# Editing a nanobody against a DUF86 domain-containing protein

The target is a DUF86 domain-containing protein from unclassified Theionarchaea.

Target sequence: MDIKTIREKIDELESYLNELETLLPEREDDYVNLKTKRACEKTFELACETLIDVCNIIISKKGYGKPTDNRDSVNKLAENSIISEDLGDRLKDMIGFRNLLVHRYLKVEDHLAFEQLTHEKQDFFEFIEVIDKFIEEE

Starting nanobody, numbered sequentially: QVQLVESGGGLVQAGGSLRLSCVVSGSGLIFYDSGWYRQAPGKQRELVAAIDIFGDTNYVDSVKGRFTISKDNAKKTVYLQMNSLKPEDTADYFCNLRNHFDPSRQVWGQGTQVTVSS

In silico complex, binder last:
């Protein structure tokens, strides 16, 4: 599978993270604005989808088997030591949260969403760093 | 990895109050459903109070109106405020975190002893 394609997806992910940083207000009180919430939530969703795409490209390249769902895509990278088990757990939780936002099955309060979105980028950047190193060694 | 440290136990007279704290290290508290459990000598460990990731709480009947569970995600701390304590509340109290998205991932604290004298 094409390392160039993985690099392009990582660049896309960084673009979404930069967008999210611009969109996300400093104060939770400003997050309650509907346009702001929708923009942040959609940008976060796109970032998660792009991360999952990177996982799936690597899974296909390495022949790790078809993932059963999006959390399993992350799990396969952790099981095969592409990412650490700790990072894998944090990313699977992040995808679980994305699923809550998408389905709105439970009332996701603004406090929970704002708190997660404010602090999530560390996990995305850690993923990017690990994948950058992985593709350099390939 | 997630680790828990409970504190705030001790000896108190009936009618008194204690506040238990459970400090979380490692991963954040955000995605974990939290609970306080207790175990008296020779008894099974039982749920006392729970608070989920949405802030919804649940209590065993014997502590309703007397105990309050709360959390502070920024401080990574789960609290149990115990008021109007009774001798039957005497037990080891344990904090538990259970991942909301993968309940098989859970962590227990070491426990803190609460003794309520009559």
């Amino acid at each position: 599978m094409d390392i160039k394609t993985i690099r392009e997806k990582i660049d896309e992910l960084e673009s979404y993270l930069n967008e999210l940083e611009t969109l996300l207000p400093e104060r939770e009180d400003d997050y309650v604005n509907l346009k702001t919430k929708r923009a942040c939530e959609k940008t976060f969703e796109l970032a998660c989808e792009t991360l999952i795409d990177v996982c799936n490209i690597i899974i296909s390249k390495k022949g790790y088997g078809k993932p059963t769902d999006n959390r399993d895509s992350v799990n396969k990278l952790a099981e095969n030591s592409i990412i650490s088990e700790d990072l894998g757990d944090r990313l699977k939780d992040m995808i679980g949260f994305r699923n809550l936002l998408v389905h709105r099955y439970l009332k996701v309060e603004d406090h929970l969403a704002f708190e997660q979105l404010t602090h999530e980028k560390q996990d995305f950047f850690e993923f990017i760093e690990v994948i950058d190193k992985f593709i350099e060694e390939e | 990895q997630v680790q828990l440290v409970e504190s705030g136990g001790g000896l108190v007279q009936a009618g008194g109050s204690l506040r238990l704290s459970c400090v979380v290290s490692g991963s954040g508290l955000i995605f974990y459903d939290s609970g306080w459990y207790r175990q008296a000598p020779g008894k099974q460990r039982e749920l006392v109070a729970a608070i989920d990731i949405f802030g919804d709480t649940n209590y065993v009947d014997s502590v309703k109106g007397r105990f309050t569970i709360s959390k502070d995600n920024a401080k990574k701390t789960v609290y149990l405020q115990m008021n109007s304590l009774k001798p039957e509340d005497t037990a080891d109290y344990f904090c538990n975190l259970r991942n909301h998205f993968d309940p098989s991932r859970q962590v227990w604290g070491q426990g803190t002893q609460v003794t309520v004298s009559s």

All structures and effects on binding described here come from computation rather than experiment.

## The aromatic residues and CDR3

The first step combines F31->I in CDR1 with F101->T in CDR3 and is predicted to weaken binding greatly. Binder F31 originally rests against target D93, M94, F97 and Q116, while binder F101 covers target D93, G96, F97 and L100. The variant cannot be placed reliably, perhaps because smaller, branched side chains cover this partly hydrophobic surface poorly.

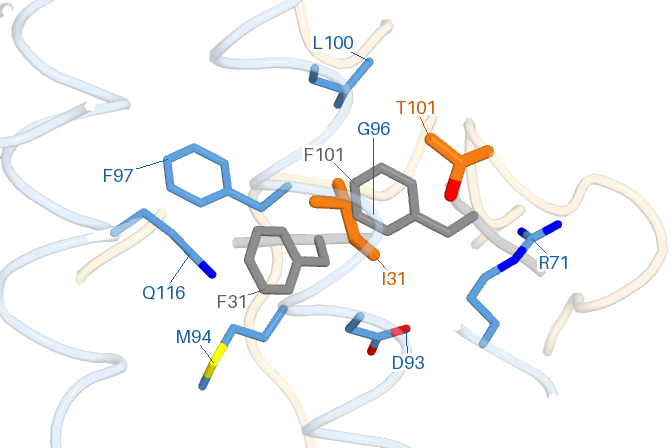
F31->I and F101->T near target D93, M94, F97 and L100, with old side chains gray, new ones orange and target residues blue. These views use one predicted model apiece and draw its polar contacts as dashes; the text counts only contacts that most of the models share.

Pairing N99->H with F101->V is expected to reduce affinity sharply. The edits replace the amide that hydrogen-bonds to target D93 and the ring lying over target G96 and F97. No dependable binding mode emerges, and their effects cannot be separated.

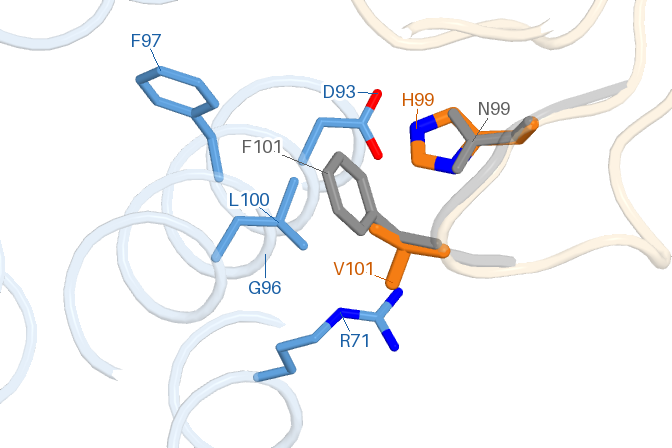
N99->H and F101->V laid onto the earlier pose, near target D93, G96 and F97.

Together, S27->W, F54->R and F101->H are predicted to weaken binding severely. Binder S27 only grazes target D86 and R90, whereas F54 in CDR2 leans on target L100 and L112. The new arrangement is uncertain, but exchanging phenylalanines for more polar residues plausibly costs hydrophobic contact.

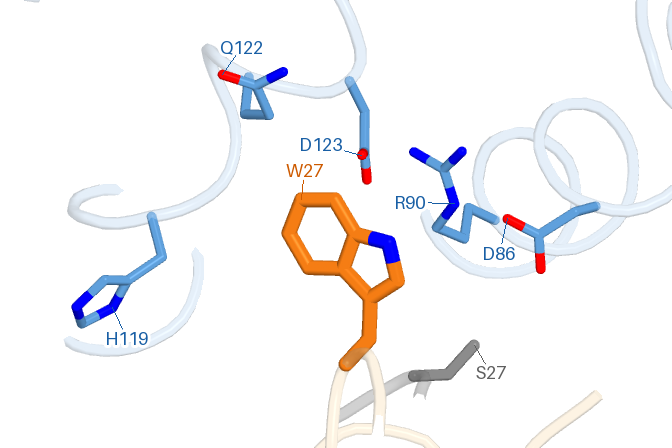
S27->W laid onto the earlier pose, near target D86 and R90.

The next step, F31->W with R105->M, is expected to reduce affinity greatly, so the starting design remains the incumbent. Methionine cannot reproduce the salt bridges from binder R105 to target D89 and D93, and tryptophan may be too bulky at position 31. Without a reliable model of the complex, both explanations are tentative.

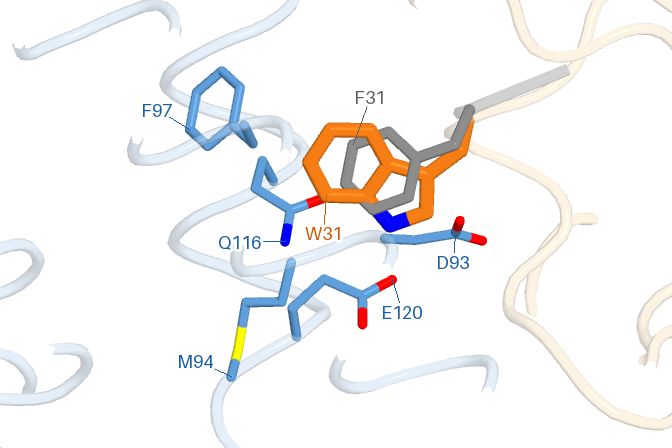
F31->W near target M94, F97 and Q116.

## CDR1 and the surface around target D93

S27->R with F31->Y is predicted to strengthen binding. Where serine made little contact, binder R27 lies along target R90 and forms a salt bridge with D93. Binder Y31 keeps an aromatic ring, contacts target D93, Q116 and E120, and adds a hydrogen bond to Q116. Either new polar interaction could contribute. Both edits carry forward in the new incumbent.

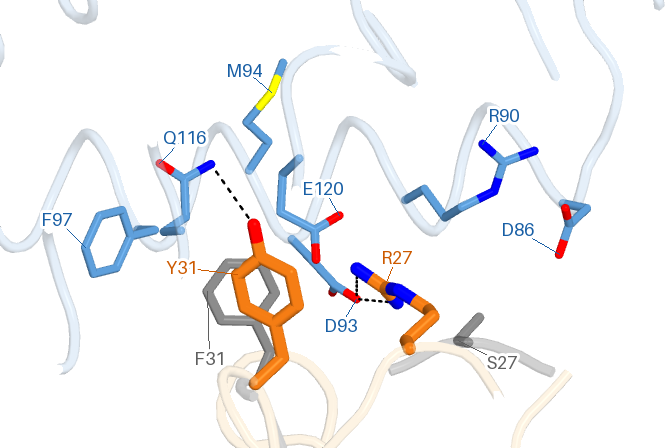
S27->R and F31->Y near target R90, D93, Q116 and E120.

Introducing Y31->V and R105->K is expected to reduce affinity. Valine gives up tyrosine's packing and hydrogen bond, scarcely reaching target D93. Lysine retains the salt bridge to target D89, loses that to D93 and sits near the like charge of target K92. Binder R27 also loses its salt bridge.

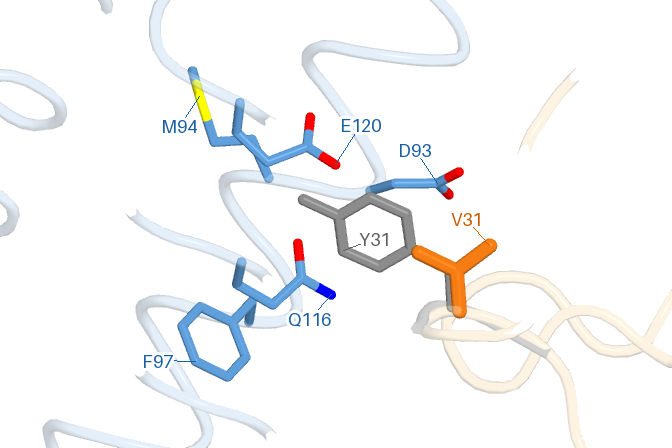
Y31->V near target D93, Q116 and E120.

Y31->M with N99->D is predicted to weaken binding. Methionine keeps contact with target D93 but not Q116 or E120. Binder D99 forms a salt bridge with target R71, yet puts a negative charge beside D93, formerly a hydrogen-bond partner. The binder shifts, and its new contacts, including a hydrogen bond from Y32 to target D93, apparently fail to compensate.

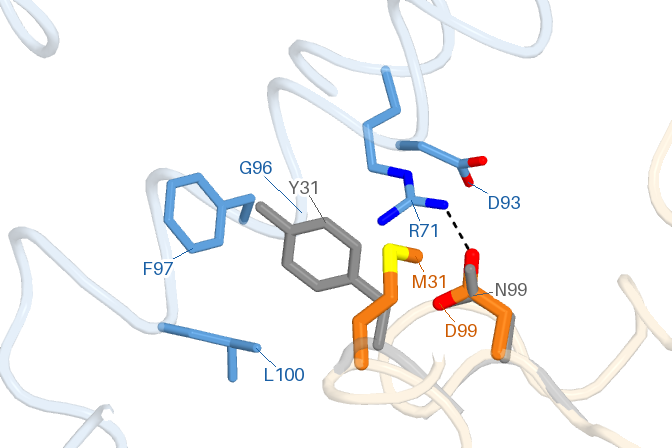
Y31->M and N99->D near target R71 and D93, with the old binder laid onto the new pose.

A step making R27->S and Y31->L is expected to reduce affinity sharply. It removes the groups that form the salt bridge to target D93 and the hydrogen bond to Q116, which may be why no clear placement is found.

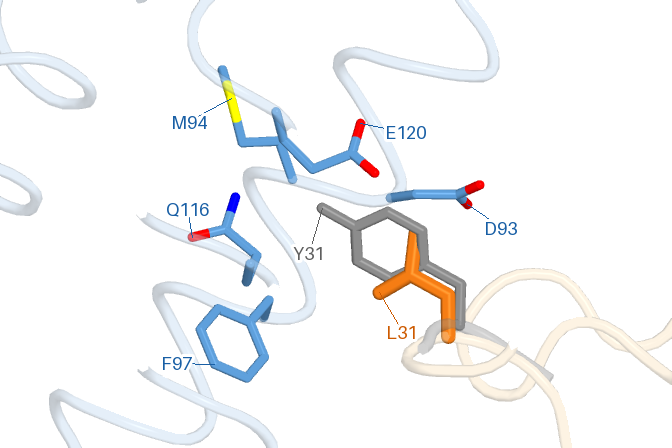
Y31->L laid onto the earlier pose, near target D93, F97 and Q116.

R27->G and N99->P together are predicted to weaken binding. Glycine makes no lasting contact, and proline only brushes target D93. Both polar links from these positions to D93 disappear, probably outweighing the contact that binder Y31 gains with target F97.

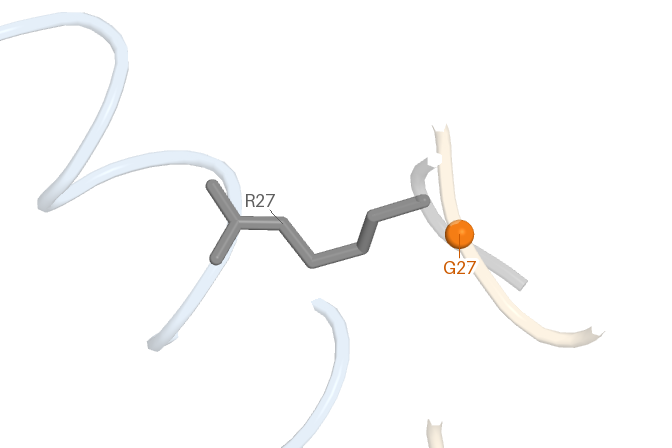
R27->G, with the old binder laid onto the new pose.

Combining R27->S, L29->W and Y31->L is expected to leave affinity about unchanged, and the incumbent stays. Binder L29 had no consistent contact, but in a shifted pose W29 meets target L112, while binder L31 lies against target D93, G96 and F97. Only L29->W distinguishes this variant from the earlier serine and leucine pair, so it recovers that large predicted loss, possibly by supporting another orientation.

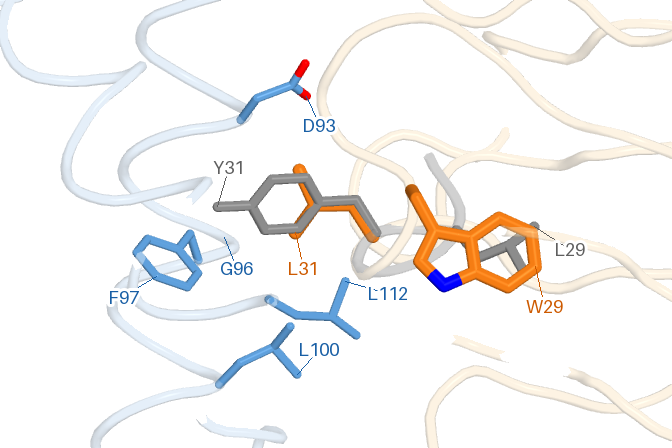
L29->W and Y31->L near target F97 and L112, with the old binder laid onto the new pose.

## The loops and their flanking contacts

I30->R, F54->S and N99->D are jointly predicted to weaken binding greatly. In the incumbent, I30 contacts target L112, E115, Q116 and E120, and F54 contacts target L100 and K107. The variant's position is unresolved, though lost nonpolar packing and repulsion from target D93 are plausible causes.

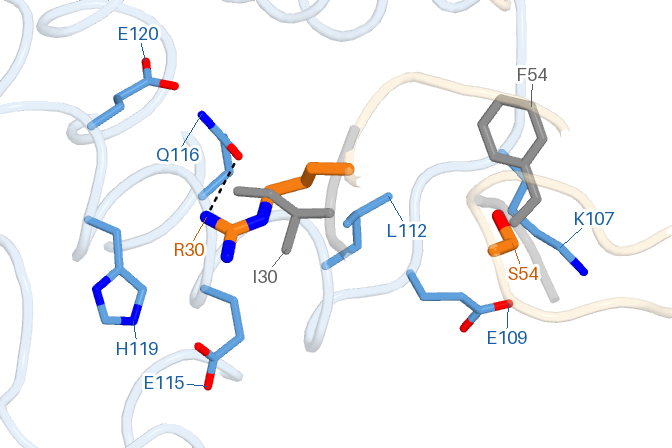
I30->R and F54->S near target K107, L112 and E115.

R27->G with Y31->R is expected to reduce affinity severely. The binder gives up the side chain that pairs with target D93 and the ring beside Q116, and no trustworthy complex results. Despite the nearby acidic residues, a positive charge at position 31 seems unable to offset this.

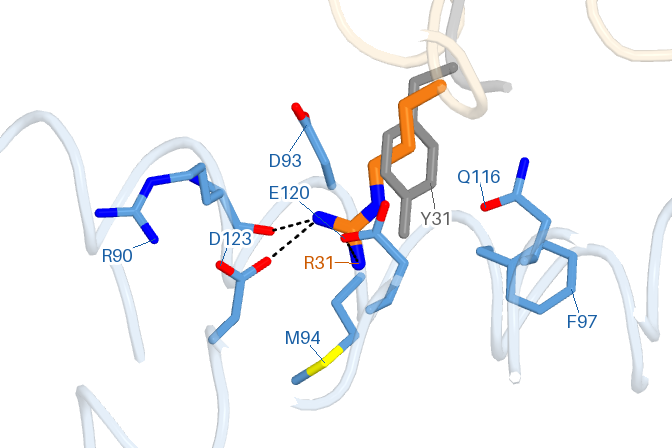
Y31->R near target D93, Q116 and E120.

The combination of R27->K, L29->F and Q106->E is expected to enhance affinity greatly and becomes the incumbent. Binder K27 forms a salt bridge with target E126 instead of D93, while staying against target R90 despite their like charges. Binder Y31 gains contact with target F97, and binder F101 loses a backbone hydrogen bond to target R71. Neither F29 nor E106 consistently touches the target. The contacts do not explain so large a gain, and no single edit can be credited.

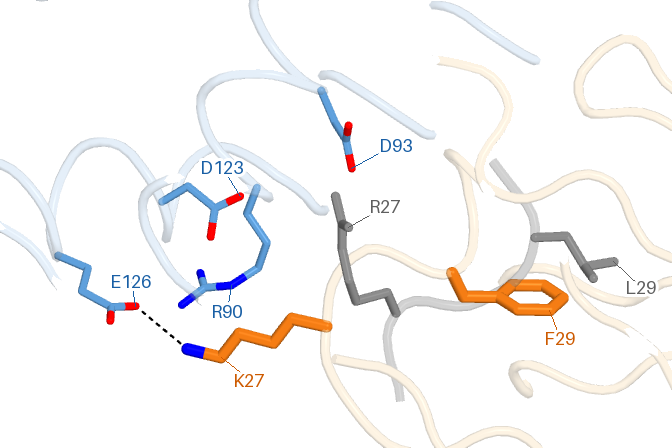
R27->K and L29->F, shown with target R90, D93 and E126.

Against this incumbent, Y31->E with F54->L is predicted to weaken binding sharply. Glutamate replaces tyrosine's broad packing and hydrogen bond with a negative charge near target D93, which probably repels it. Leucine touches target L106 in place of L100, K107 and L112.

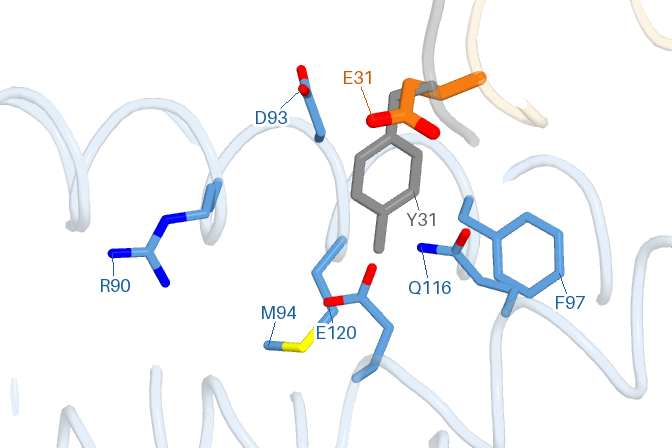
Y31->E near target D93, F97 and Q116.

F101->I with R105->G is expected to reduce affinity greatly. CDR3 loses both its ring over target G96 and F97 and the charge that pairs with target D89 and D93. Either loss could explain why the variant has no well-defined binding mode.

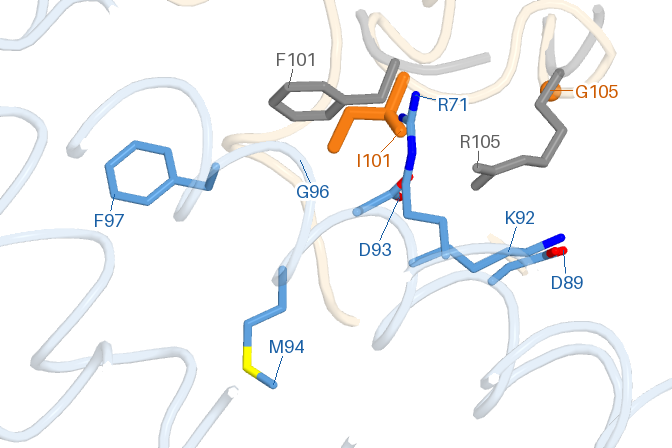
F101->I and R105->G laid onto the earlier pose, near target D89, D93 and F97.

## The whole interface

The best design carries S27->K, L29->F, F31->Y and Q106->E, and is predicted to bind far more strongly than the start, with a confidently modelled interface.

Final nanobody: QVQLVESGGGLVQAGGSLRLSCVVSGKGFIYYDSGWYRQAPGKQRELVAAIDIFGDTNYVDSVKGRFTISKDNAKKTVYLQMNSLKPEDTADYFCNLRNHFDPSREVWGQGTQVTVSS

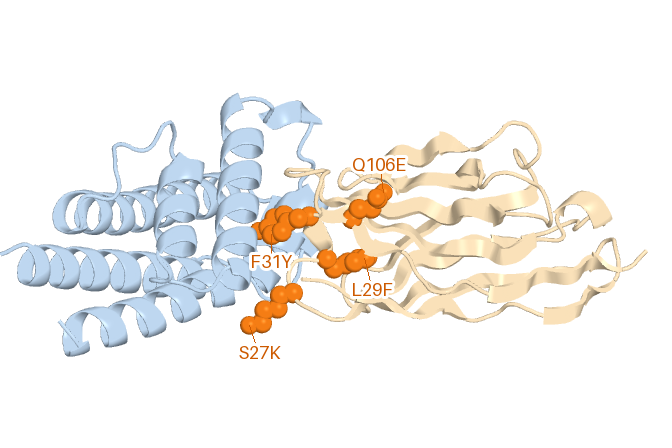
The final complex, with the target pale blue, the binder pale orange and side chains that differ from the start as orange spheres.

The predictions favor aromatic and nonpolar side chains over the target's helical patch of M94, G96, F97, L100 and L112. Binder I30, Y31, F54 and F101 supply these, with Y31 also hydrogen-bonding to target Q116. Around the patch they favor complementary polar groups: binder N99 for target D93, binder R105 for target D89 and D93, and a positive residue at binder position 27. In the final model, binder D56 also pairs with target K107.

The predictions disfavor shrinking or charging the aromatic positions, placing acidic residues beside target D93, and giving up R105, although W29 makes leucine tolerable at position 31 in a shifted pose. Because the edits come in groups, these preferences are better supported in combination than individually.